Biochemist: The target is a helix-turn-helix domain-containing protein from Saccharothrix: MYHANDNRSPLWAYIEENLAELGLVPAQLADALGIHRSRFTDWKRGKSMSVETARAMAKFLGKPILDILVVSGVLTAEEANPSGTPRALYEYSDSALVFEVNRRLHARRQAGAGEPPSDGEPEVTR

The starting nanobody, numbered sequentially, is: DVQLQASGGGSVQAGGSLRLSCVASQNIPDDGIRGWYRQVPGSQRERVALIWGGNTNYAGSVEGRFTISRDNAKNSIYLQMNNLKPEDSAVYYCRALDGGSYWGQGTQVTVSS

Structural biologist: All structures and outcomes here are computed, with mutations judged by interface scores rather than experiments.

Biochemist: The first round is G99Y in the nanobody's CDR3, where Gly99 grazes the target's Lys59 and Gly62 to Pro64. What happens?

Structural biologist: It is predicted to boost binding greatly and becomes the parent for further mutations. Tyr99 lies against Arg55, Ala58 and Lys59 on a target helix. Its ring probably covers nonpolar surface, including the stems of the basic side chains, that glycine cannot reach.

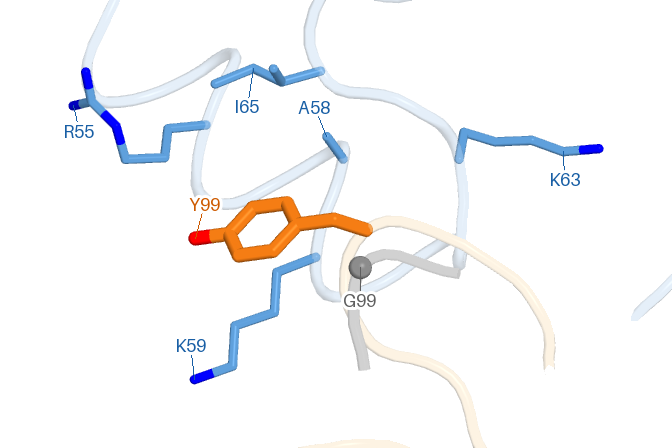
G99Y beside target Arg55, Ala58 and Lys59, with the old side chain gray, the new orange and target residues blue. These views use one predicted model apiece and draw its polar contacts as dashes; a bond that most other predictions lack is treated as absent in the text.

Biochemist: What about W52F with L97G? Trp52 in CDR2 touches target Leu24 and Phe60, and Leu97 in CDR3 touches target Leu22, Leu61 and Gly62.

Structural biologist: The pair is far inferior by the score, so the parent stays. The pose shifts, Phe52 meets target Ala32, Lys59 and Phe60, and Gly97 makes no lasting contact. Lost hydrophobic bulk is a plausible cause, though either mutation could be responsible.

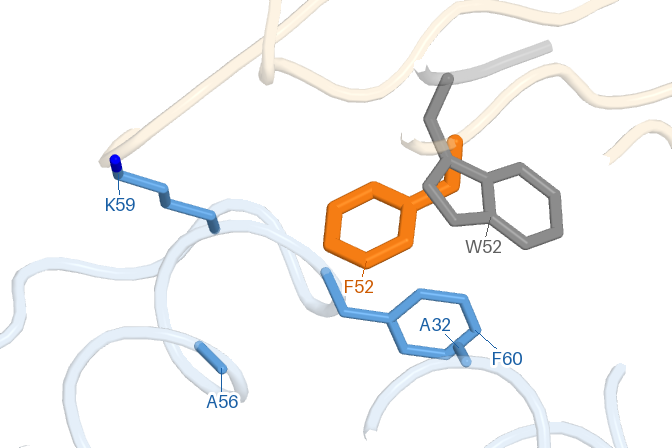
W52F near target Ala32, Lys59 and Phe60, with the old binder laid onto the new pose.

Biochemist: Next come G32S in CDR1 and G100N in CDR3. Gly32 has no consistent contact, while Gly100 skims target Gly62 and Lys63.

Structural biologist: Together they are predicted to boost binding, and both carry forward. Ser32 brushes target Lys59, and Asn100 keeps the same faint contacts. That explains little, although replacing glycines might steady the loops.

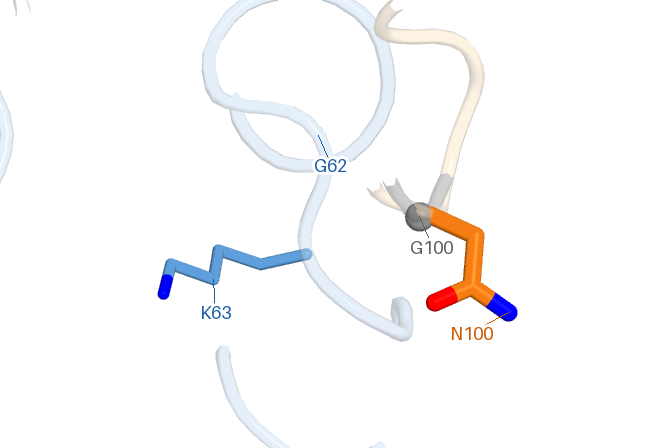
G100N beside target Gly62 and Lys63.

Biochemist: Ile33 in CDR1 rests on target Phe60. How does I33L fare?

Structural biologist: By the score it is inferior, and it is dropped. Leu33 still meets Phe60, but the nanobody's contacts around target Leu22 rearrange. Isoleucine branches closer to the backbone, a shape that may fit better here.

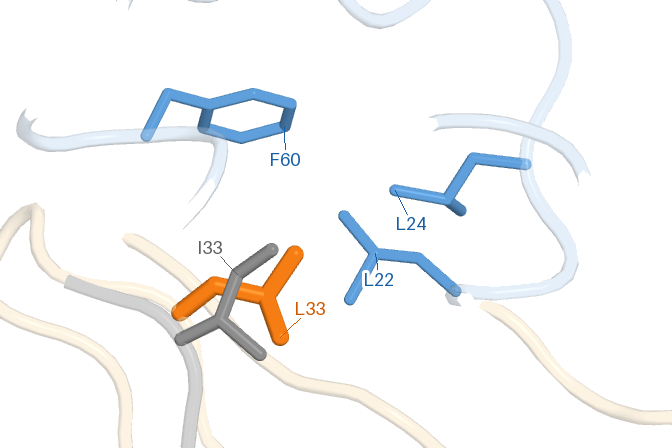
I33L with target Leu22, Leu24 and Phe60.

Biochemist: And Y99G with N100G? Tyr99 covers target Arg55, Ala58 and Lys59, and Asn100 grazes target Gly62 and Lys63.

Structural biologist: This double reversal is predicted to diminish binding sharply, so the parent stands. Both glycines only skim the target. Given the first round, I suspect the missing ring, but two things change at once.

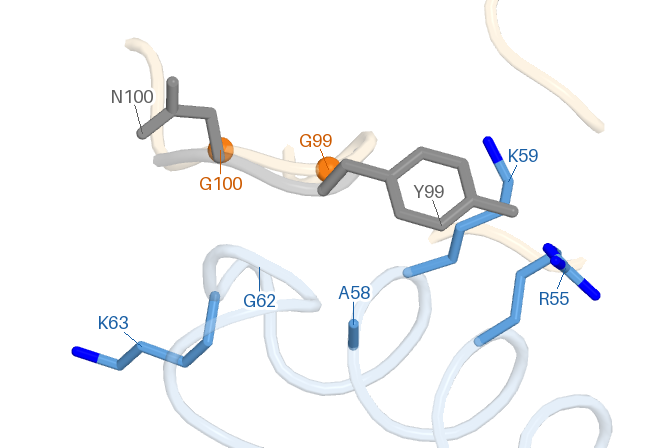
Y99G and N100G near target Arg55, Ala58, Lys59, Gly62 and Lys63.

Biochemist: Asp98 in CDR3 lightly touches target Lys59 and Gly62. What does D98Y do?

Structural biologist: It is superior by the score and becomes the parent. Tyr98 settles against target Lys59, and the nanobody's Leu97 regains a contact with target Leu61. An acid might seem the natural partner for lysine, but Asp98 forms no salt bridge, and a ring along the lysine's hydrocarbon stem apparently offers more.

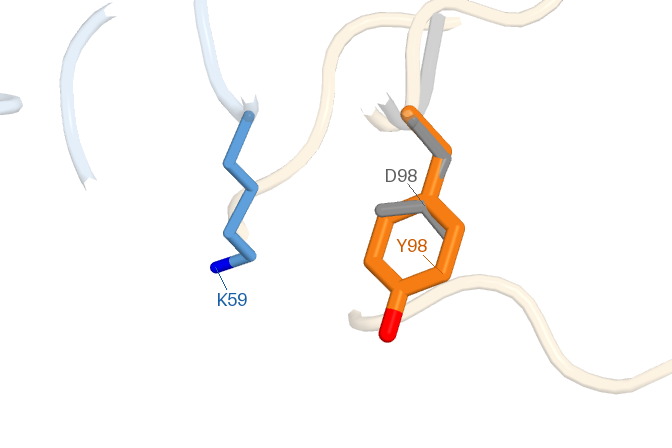
D98Y beside target Lys59.

Biochemist: Now take Y99G alone, with Tyr99 still on target Arg55, Ala58 and Lys59.

Structural biologist: It is predicted to diminish binding greatly, so the tyrosine stays. Gly99 loses Arg55 and merely brushes the rest. This isolates position 99 and suggests that neighboring Tyr98 cannot stand in for it.

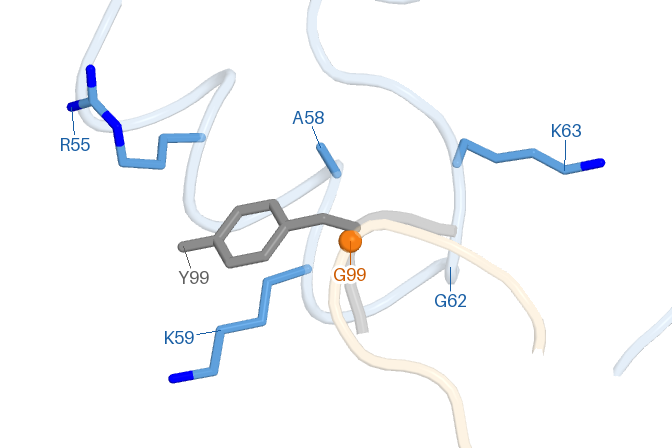
Y99G near target Arg55, Ala58 and Lys59.

Biochemist: Asp31 in CDR1 forms a salt bridge with target Lys59. What follows from D31N?

Structural biologist: Predicted binding is essentially unchanged, and the parent is kept. Asn31 gives up the bridge and grazes target Phe60, while the nanobody's Tyr99 gains a backbone hydrogen bond with target Ala58. That bond may compensate, or the bridge may be worth little, as is common for charges exposed to water.

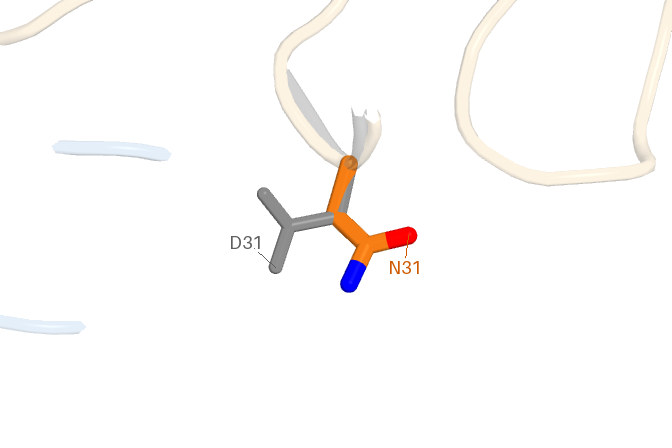
D31N, with the old binder laid onto the new pose and no target residue close enough to draw.

Biochemist: Consider R95K with L97H in CDR3. Arg95 makes a salt bridge with target Glu21, and Leu97 sits on target Leu22, Leu61 and Gly62.

Structural biologist: The score rates this far inferior, and neither is retained. Lys95 keeps the positive charge but holds no stable contact. His97 keeps leucine's partners and adds hydrogen bonds to the target backbone at Phe60, Leu61 and Gly62. Those bonds may not repay the lost bridge or the burial of a polar ring; the two effects cannot be separated.

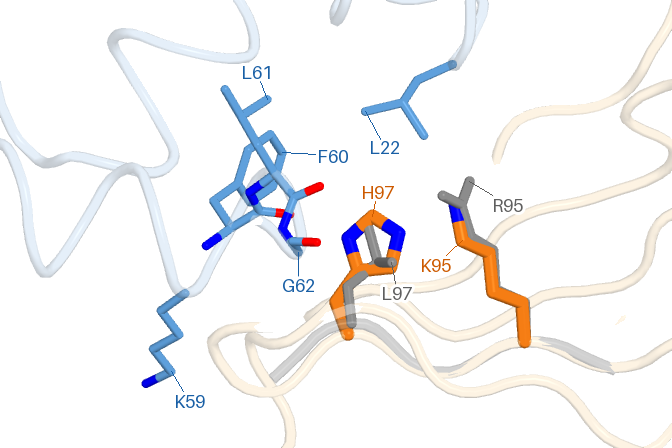
R95K and L97H near target Leu22, Phe60, Leu61 and Gly62, with the old binder laid onto the new pose.

Biochemist: How about I33R with R95D? Ile33 contacts target Phe60, and Arg95 pairs with target Glu21.

Structural biologist: They are predicted to diminish binding severely and are discarded. No reliable pose emerges, so I can only reason from the parent: Arg33 would bring charge to a hydrophobic patch, and Asp95 would face another acid.

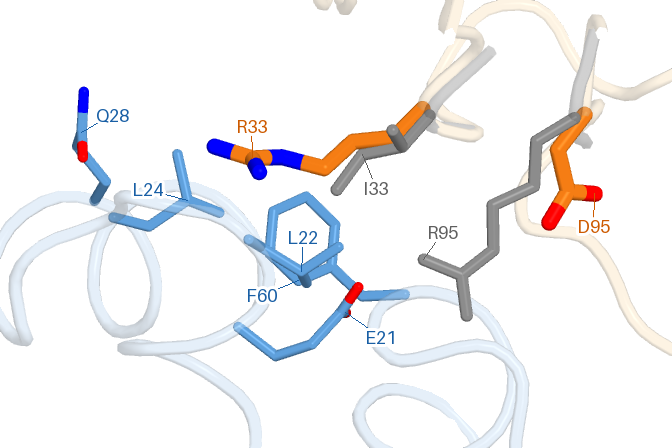
I33R and R95D laid onto the parent's pose, near target Glu21 and Phe60.

Biochemist: In this parent, Trp52 spans target Leu24, Gln28 and Phe60. What does W52I give?

Structural biologist: A design far inferior by the score, so tryptophan remains. Ile52 reaches only Leu24, and the nanobody's Arg47 loses its hydrogen bond to the backbone of target Leu22. Hydrophobicity alone seems insufficient without the broad ring.

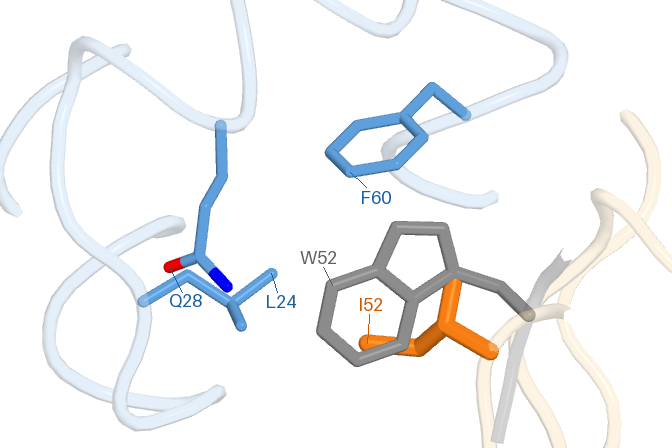
W52I with target Leu24, Gln28 and Phe60.

Biochemist: Then D31F with Y99I, replacing the salt bridge to target Lys59 and the ring on target Arg55, Ala58 and Lys59?

Structural biologist: That combination is predicted to diminish binding heavily, and the parent holds. The model finds no convincing placement. Since Asp31 tolerates asparagine, losing Tyr99 looks the likelier cause, but a bulky Phe31 could also interfere.

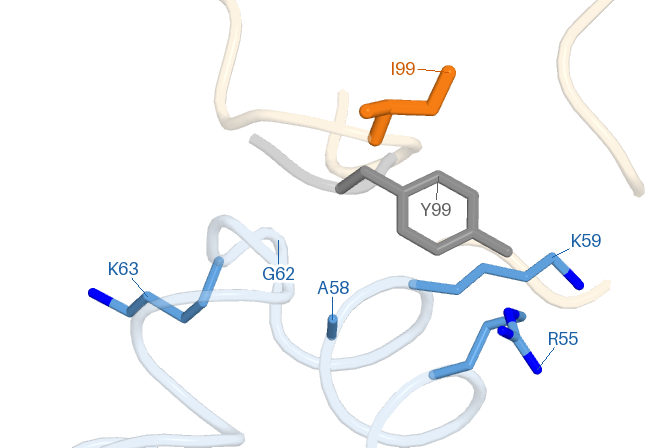
Y99I laid onto the parent's pose, near target Arg55, Ala58 and Lys59.

Biochemist: Asn100 only skims target Gly62 and Lys63. What about N100S?

Structural biologist: The two are about level by the score, and asparagine stays. Ser100 makes the same light contacts, so this position probably needs nothing specific to asparagine.

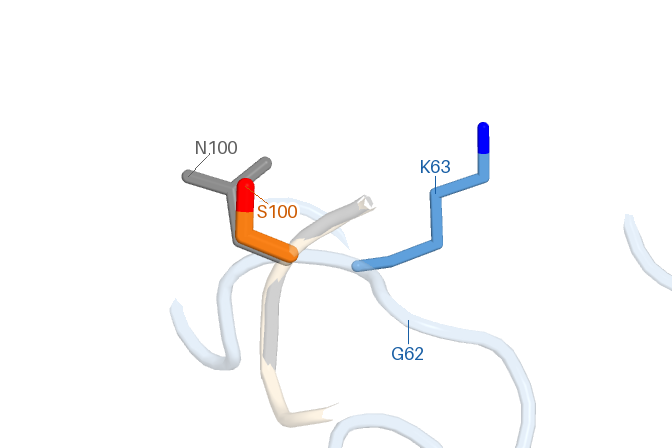
N100S beside target Gly62 and Lys63.

Biochemist: R95H alone changes the salt-bridge partner of target Glu21. How does it fare?

Structural biologist: It is predicted to diminish binding drastically and is set aside. No dependable pose is found. Histidine is shorter and mostly neutral, and the earlier lysine also misses the bridge, so arginine's reach and forked, charged tip probably both matter.

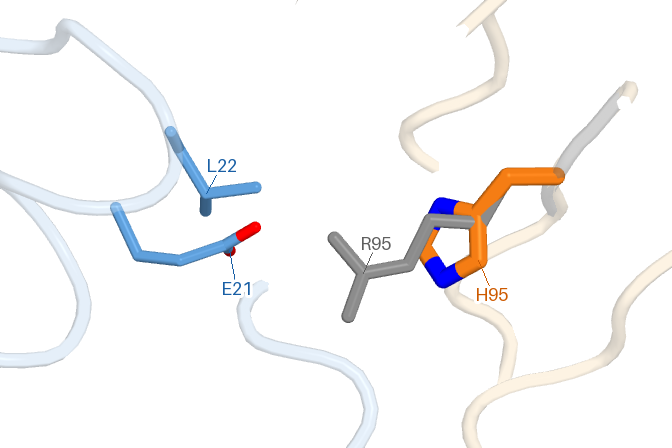
R95H laid onto the parent's pose, near target Glu21 and Leu22.

Biochemist: I33L returns, now with Tyr98 present and Ile33 still against target Phe60. What is the result?

Structural biologist: Again it is inferior by the score, and isoleucine stays. Leu33 keeps the Phe60 contact and nothing else visibly changes, so the earlier rearrangement is unlikely to be the whole explanation. A subtle difference in fit remains my guess.

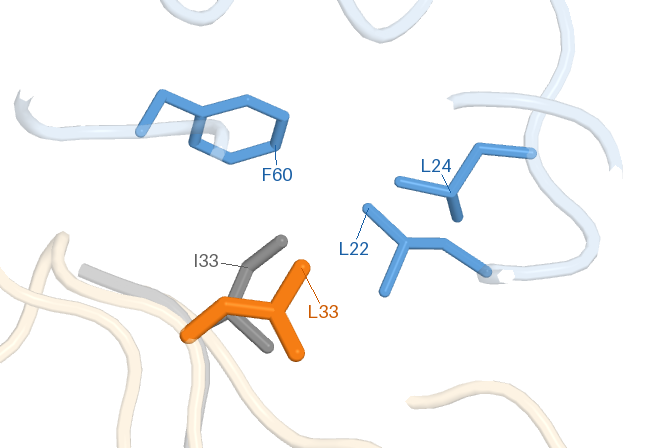
I33L near target Leu22, Leu24 and Phe60.

Biochemist: Asn57 in CDR2 hydrogen-bonds to the backbone of target Gly23. What does N57R do?

Structural biologist: Predicted binding hardly moves, so the parent is retained. Arg57 makes the same bond, and the nanobody's Arg47 adds one to the backbone of target Glu21. Either side chain seems an adequate hydrogen-bond donor.

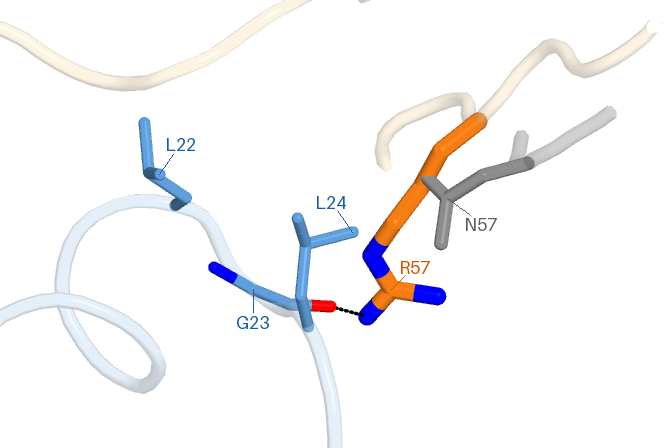
N57R beside target Leu22, Gly23 and Leu24.

Biochemist: Which design is best overall?

Structural biologist: The one carrying G32S, D98Y, G99Y and G100N, which is far superior to the start by the score and has a confidently predicted interface: DVQLQASGGGSVQAGGSLRLSCVASQNIPDDSIRGWYRQVPGSQRERVALIWGGNTNYAGSVEGRFTISRDNAKNSIYLQMNNLKPEDSAVYYCRALYYNSYWGQGTQVTVSS

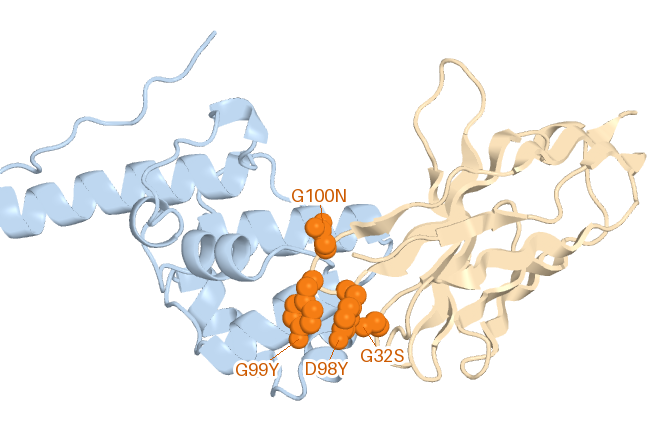
The final complex, with the target pale blue, the binder pale orange and side chains that differ from the start as orange spheres.

Biochemist: What does this target want from a binder?

Structural biologist: The predictions favor aromatic cover for the helix bearing target Arg55, Ala58 and Lys59, supplied by the nanobody's Tyr99 above all, and by Tyr98. They favor Arg95 opposite target Glu21, the broad Trp52 across target Leu24 and Phe60, and Ile33 against Phe60. Leu97 seems worth keeping beside target Leu22 and Leu61, though it never changes alone. Nanobody positions 31, 57 and 100 tolerate the polar swaps tried singly.

The predictions argue against shrinking the rings at 52 or 99, replacing Arg95, or treating leucine as interchangeable with Ile33. At this site, well-fitted packing and one particular salt bridge appear to count for more than extra hydrogen bonds.